# A minibinder against an Sm domain

The target was a eukaryotic Sm domain-containing protein, from a family known for assembling into RNA-binding rings. The binding site lay mostly on its β-sheet, where an edge strand and a hydrophobic patch were bordered by charged residues.

Target sequence: MSATKRDPILDLAKFIDQSVQVKFAGGREVRGTLKGYDQLVNLVLDDAVEMFETPGKTRELGLLVCRGTSVMLISPVDGTEEIANPFAQEQDEE

Starting binder, 90 residues: GIKEKYEVFTLPSGKEVRRLIIETKYNRIVFTEEEDGDVPIKVERKRYIPESEKRRLYRELERPVKEFGRDVDPRLEPMAPFLLARILQN

Computed backbone of the complex, before any changes:
Amino acid sequence: MSATKRDPILDLAKFIDQSVQVKFAGGREVRGTLKGYDQLVNLVLDDAVEMFETPGKTRELGLLVCRGTSVMLISPVDGTEEIANPFAQEQDEE
Amino acid sequence: GIKEKYEVFTLPSGKEVRRLIIETKYNRIVFTEEEDGDVPIKVERKRYIPESEKRRLYRELERPVKEFGRDVDPRLEPMAPFLLARILQN
Repeated sequence: MSATKRDPILDLAKFIDQSVQVKFAGGREVRGTLKGYDQLVNLVLDDAVEMFETPGKTRELGLLVCRGTSVMLISPVDGTEEIANPFAQEQDEE
Repeated sequence: GIKEKYEVFTLPSGKEVRRLIIETKYNRIVFTEEEDGDVPIKVERKRYIPESEKRRLYRELERPVKEFGRDVDPRLEPMAPFLLARILQN
């Protein structure tokens, strides 16, 4: 078994079955129920809904698979912690 | 059985996106790669999936879903079991 148990970079287990909001590279935001994840921050969201800047405008996405490389930030909808995706931190800071 | 169709489309922007369409007796499942790399999944349910059928369908769906994940984003391949379990829930 080669899972990266040795260094728990991100602990999403406490958010399973909770509503989360996910911000993606490019600025899209999606809200849904976290149903799964892996150590690369690939996510599965149930009942996913895309959120737009226009108040009240949403788009239903259903079951959504989020690639970890696109995920910037995960926030629980009830609001006490934010989790940055360490793999999405590859910004041009040079 | 199942019927599967793998499609590649070129958008007006020039970007190629991929889609997997799977039809079973019970549902039609569409995985669509979008320009930003997200892969929304749409499930149209045609009828209730008996519990006795879920394990069989899981086995039949695993290959095409894993292969699509490898083509789109190799990180999605390990998620295939969770995706399939969710799709087969009623």

All structures and binding outcomes here came from prediction, and none was measured.

In the starting model, binder V39 and I41, on the fourth strand, paired backbone to backbone with target V65 and L63. The binder's second helix laid L76, M79, F82 and L83 over the patch around target V44 and V65, while its loop residues E34, D36 and D38 formed salt bridges with target R28. Each mutant was compared with the template, meaning the best design up to that point.

## The paired strand and the second helix

The V43I mutant was predicted to bind less strongly. Binder V43 sat on the fourth strand without a persistent target contact, and the mutant could not be docked reliably. The contacts did not explain the cost of the extra carbon.

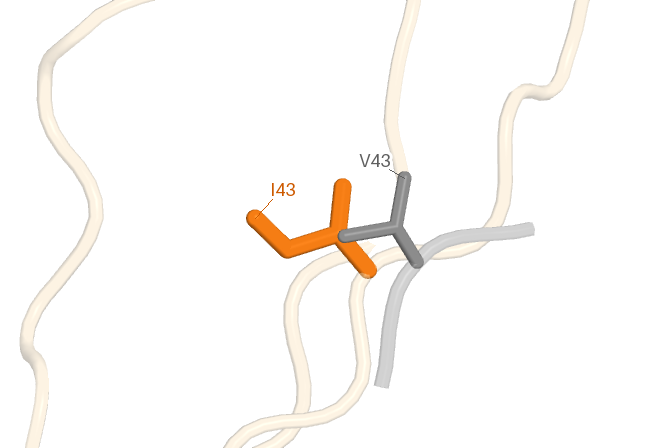
V43I overlaid on the template's pose, with the old side chain gray and the new one orange; target residues, blue in close-ups, are too distant to appear. These views use one predicted model apiece and draw its polar contacts as dashes; some don't hold up in repeat predictions, and the text doesn't count them.

Following L76P, the complex showed severely impaired binding in the prediction. Binder L76 had rested against target V65, and the mutant had no convincing placement. Proline probably both removed that packing and disturbed the second helix.

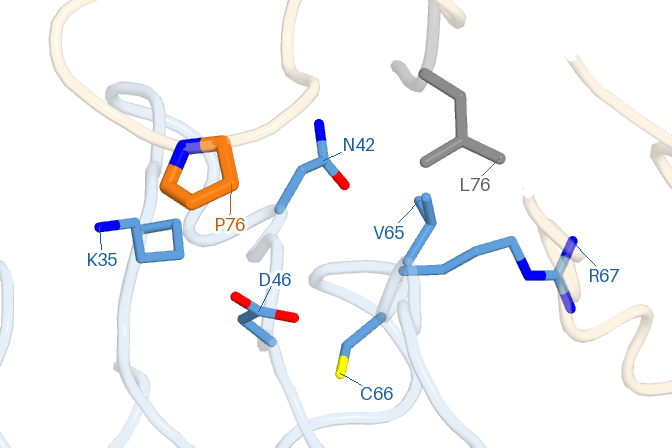
L76P overlaid on the template's pose, near target N42, V65 and R67.

With D36L and L83V together, the complex was expected to form far less readily. Binder D36 had paired with target R28, and binder L83 had covered target V44 and V65. The mutant lost a charge and some hydrophobic bulk, but its position was uncertain and neither substitution could be blamed alone.

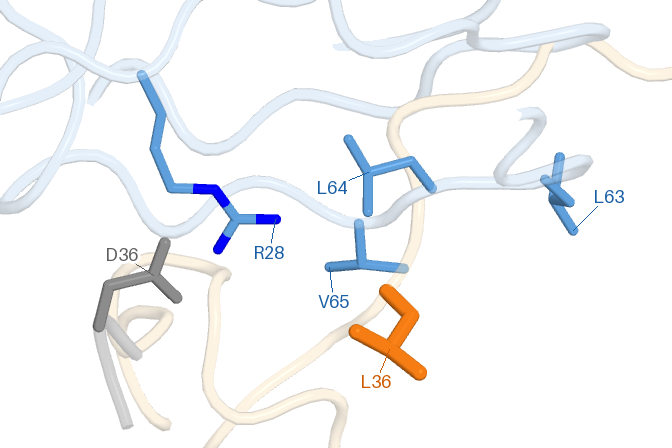
D36L overlaid on the template's pose, with target R28, L63, L64 and V65.

When the binder was modified through L83Q alone, its predicted affinity fell sharply. No dependable pose emerged. A polar amide was presumably a poor partner for target V44 and V65, whose side chains offer no hydrogen bonds to repay its burial.

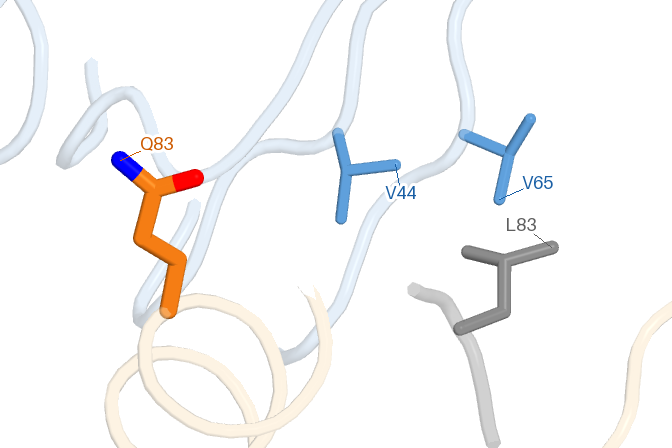
L83Q overlaid on the template's pose, beside target V44 and V65.

I41L with L76E left a weaker predicted binder, with no clear docking position. Binder I41 had packed against target L63, and binder L76 against target V65. A carboxylate facing that valine seemed unfavorable, although losing a β-branched strand residue could also have contributed.

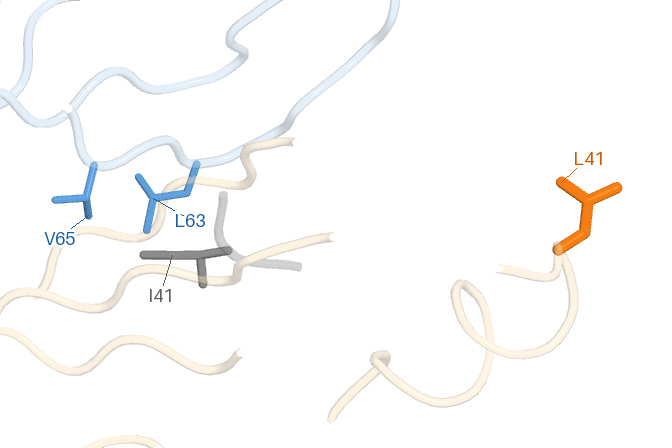
I41L overlaid on the template's pose, beside target L63 and V65.

## The acidic loop and the adjoining strand

Following E34A, the binder was predicted to bind much more weakly. Binder E34 had bridged target R28 and R59, and alanine could pair with neither. The mutant's placement was unreliable, but the result suggested that these salt bridges helped anchor the loop.

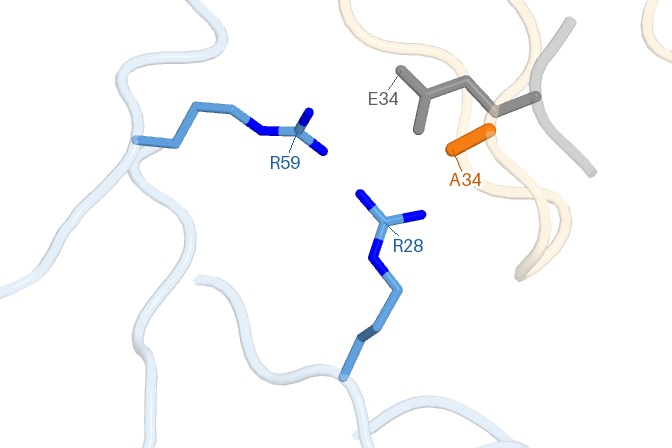
E34A overlaid on the template's pose, with target R28 and R59.

The I41W mutant was expected to bind far less strongly. Binder I41 had met target L63 through both backbone and side chain. A bulky indole may have crowded the strand pairing, though the modelled complex was too uncertain to show this.

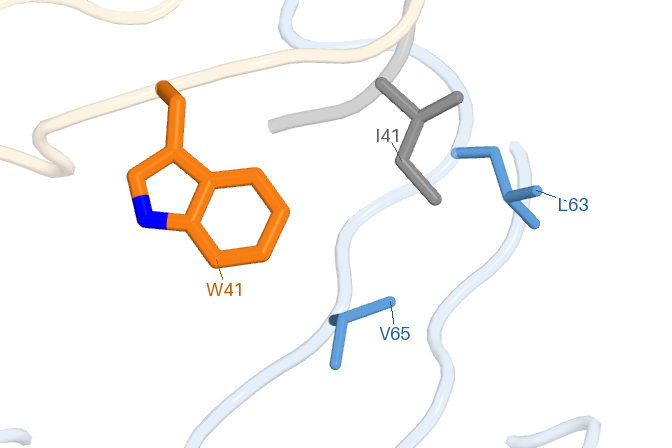
I41W overlaid on the template's pose, next to target L63 and V65.

Following E34W, the computed complex showed impaired binding. As with alanine, the charge facing target R28 and R59 was gone and the pose was doubtful. Tryptophan can stack against arginine, but here that appeared to be no replacement for a carboxylate.

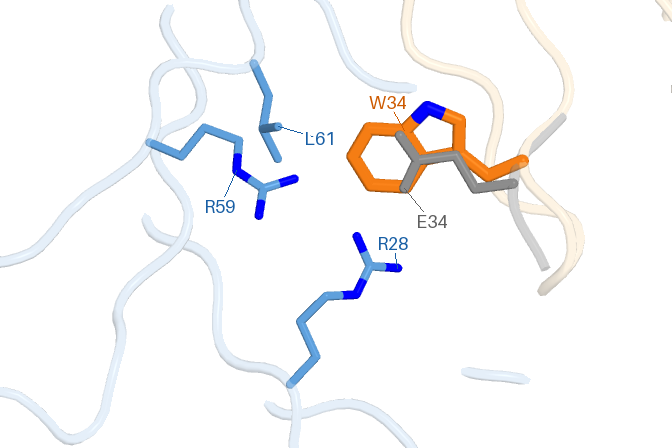
E34W with target R28, R59 and L61.

With G37E, the complex was expected to form much less readily. Binder G37 had only grazed target R67, and the mutant found no settled position despite adding an acid near that arginine. The loop may have needed glycine's small size or backbone freedom.

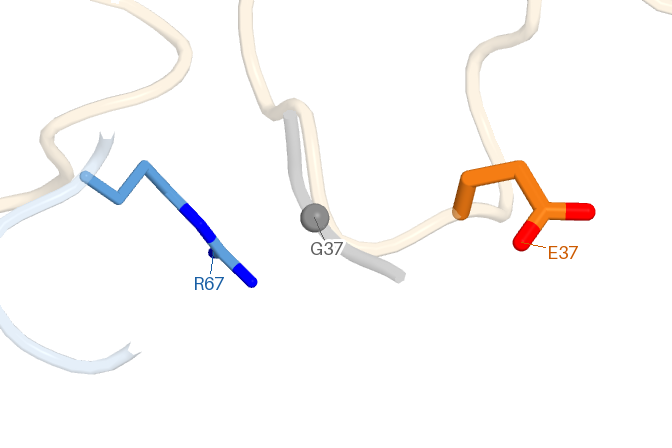
G37E overlaid on the template's pose, near target R67.

## The binder's helices

Modifying the binder through M79S lowered its predicted affinity greatly. Binder M79 had reached from the second helix to target Y37, N42 and V44. Serine was probably too short and polar to fill that space, and the mutant could not be placed with confidence.

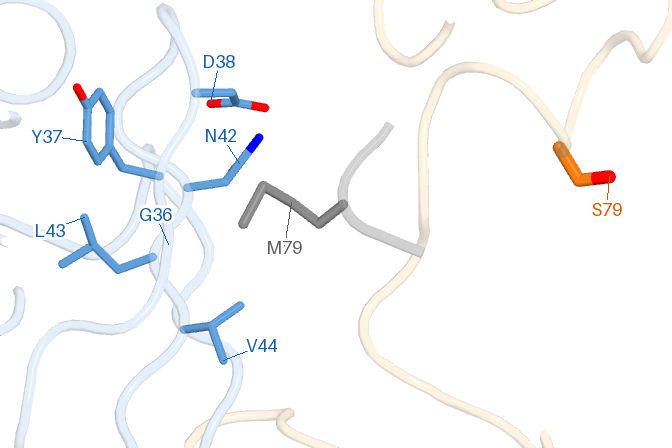
M79S overlaid on the template's pose, among target Y37, N42 and V44.

D36Q with M79P left the binder weaker in the prediction, and its pose unresolved. The pair removed a charge facing target R28 and the methionine lying against target Y37, N42 and V44. Proline might also have strained the helix, but these effects could not be separated.

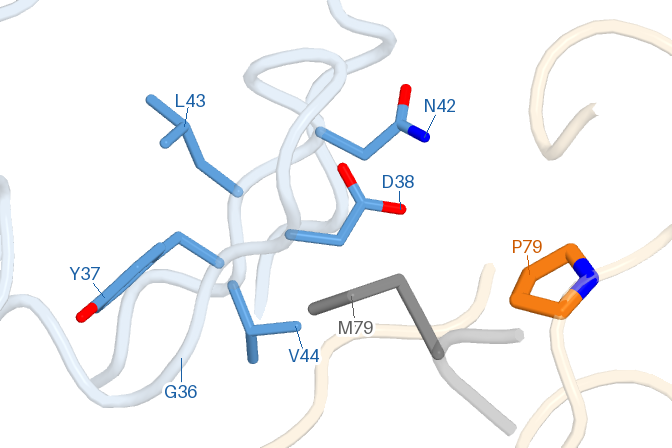
M79P overlaid on the template's pose, among target Y37, N42 and V44.

Following L76F and P78E, the binder was predicted to bind more weakly. Binder L76 had touched target V65, whereas binder P78 had no regular partner. Phenylalanine may have fitted poorly, or replacing proline may have altered the helix; the uncertain docking did not say which.

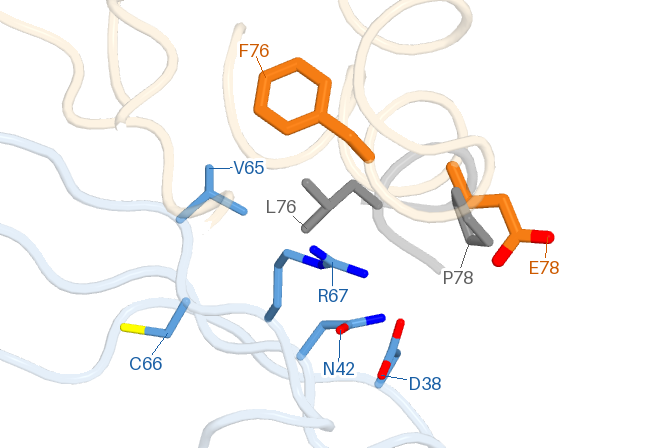
L76F and P78E with target D38, N42, V65 and R67.

The G69L mutant was predicted to bind far more strongly, and it replaced the starting design as the template. Neither glycine nor leucine at this position in the first helix made a lasting target contact, but binder L76 gained packing against target N42. The benefit therefore looked indirect: leucine favors a helix much more than glycine does, and may have steadied the binding face.

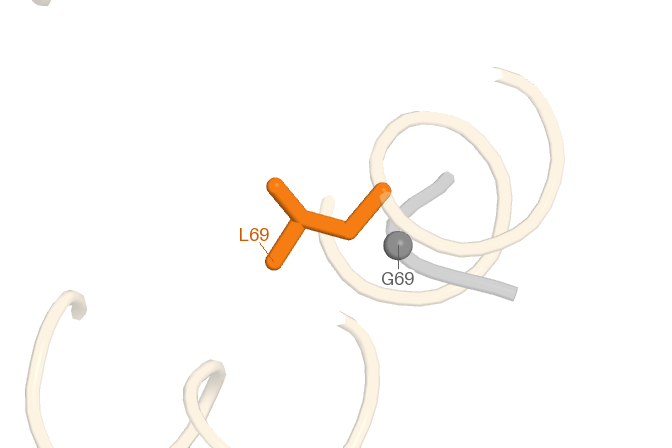
G69L, with no target residue near enough to be drawn.

## The polar rim and the hydrophobic center

Following D38Y, the complex showed essentially unchanged predicted binding, and the template stayed as it was. Binder D38 had formed a salt bridge with target R28; the tyrosine instead hydrogen-bonded to target R28 and E50 and lay against R28, L61, L64 and C66. Elsewhere, binder E34, V39 and D73 gained contacts while K42, L76 and F82 lost some, so the changes apparently cancelled.

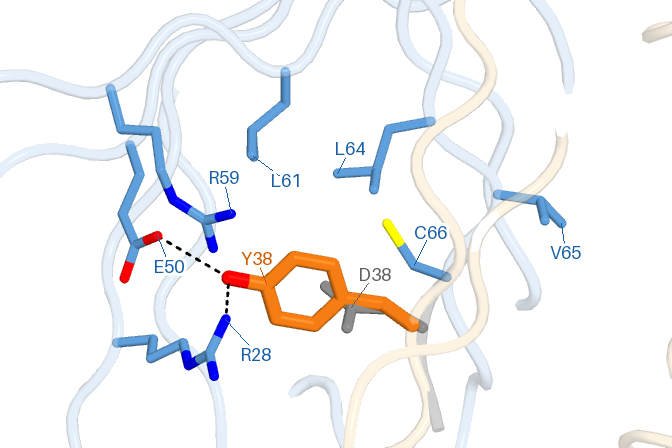
D38Y with target R28, E50, L61, L64 and C66.

With R86N, the complex was expected to form about as readily, and the substitution was not kept. Binder R86, on the second helix, had paired with target D46 but also pressed against the like-charged target K35. Asparagine only brushed that lysine, plausibly giving up an attraction and a repulsion together.

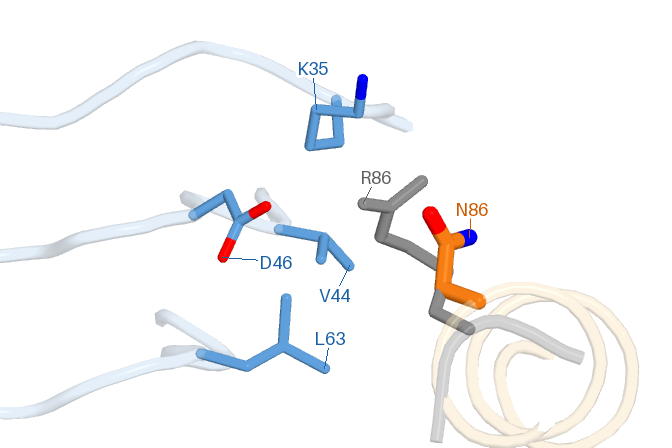
R86N with target K35, V44, D46 and L63.

When the binder was modified through D38N, its predicted affinity rose, and the substitution joined G69L in the template. The loop residue traded its salt bridge to target R28 for packing against target F24 and a hydrogen bond to the backbone of target R67. Binder E34 gained a salt bridge to target R28, and binder D73 and M79 added packing against target R67 and D38, respectively. With other acids available to the arginine, a small neutral amide may have been more useful here.

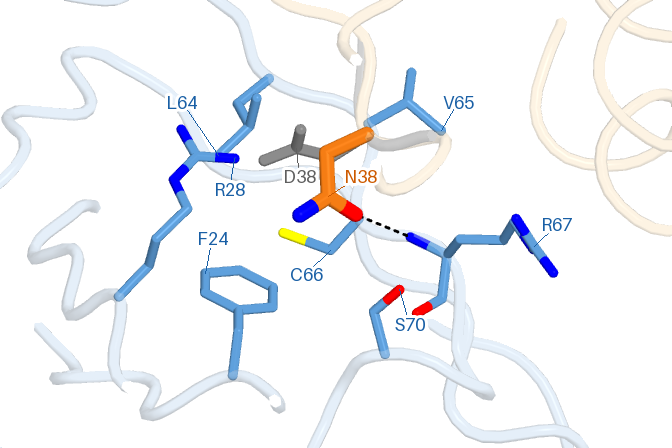
D38N with target F24, R28 and R67.

V43I with L83V left a stronger predicted binder, and both were kept. Binder I43 just reached target L63, where valine had made no stable contact. Binder L83 had covered target V44, L63 and V65, whereas V83 retained only L63. Binder K42 now met target G62 and binder L69 met target V65, while binder D73 and R86 lost packing against target R67 and K35, respectively.

On the starting design, V43I had fared worse alone and L83V far worse alongside D36L. A larger strand residue and a smaller helix residue may have compensated for each other, or G69L and D38N may have changed what fitted. Neither substitution could take the credit alone.

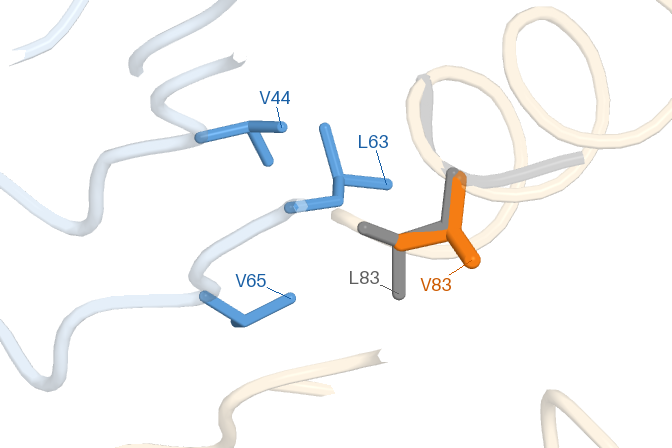
L83V with target V44, L63 and V65.

## The interface as a whole

The best design carried D38N, V43I, G69L and L83V. It was predicted to bind far better than the starting design, with a confidently modelled interface.

Final sequence: GIKEKYEVFTLPSGKEVRRLIIETKYNRIVFTEEEDGNVPIKIERKRYIPESEKRRLYRELERPVKEFLRDVDPRLEPMAPFVLARILQN

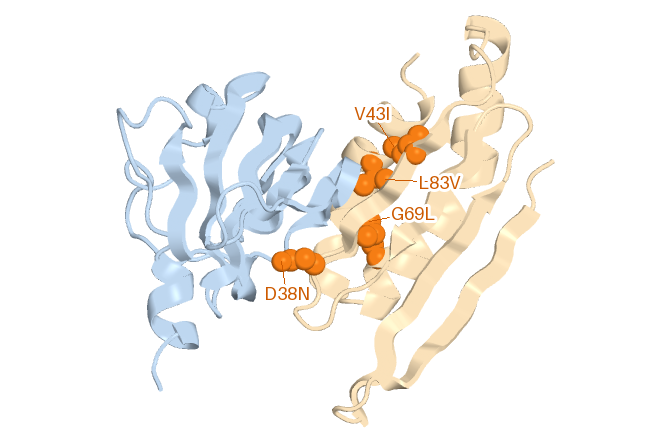
The final complex, with the target pale blue, the binder pale orange and side chains that differ from the start as orange spheres.

The predictions favored a binder that extended the target's sheet through V39 and I41 and covered the patch around target V44, L63 and V65 with hydrophobic side chains. On the binder, that meant leucine at 76, methionine at 79 and an aliphatic residue at 83, with valine favored only in the company of I43 on the later template. Leucine at 69 gave the largest single improvement, probably by supporting the fold.

At the rim, the models preferred binder glutamate at 34 facing target R28 and R59, glycine at 37 and asparagine at 38. Binder D36 kept its salt bridge but was never changed alone, and position 86 tolerated asparagine. The predictions argued against removing the charge at 34, putting tryptophan at 41, or introducing proline or polar residues on the second helix's hydrophobic face.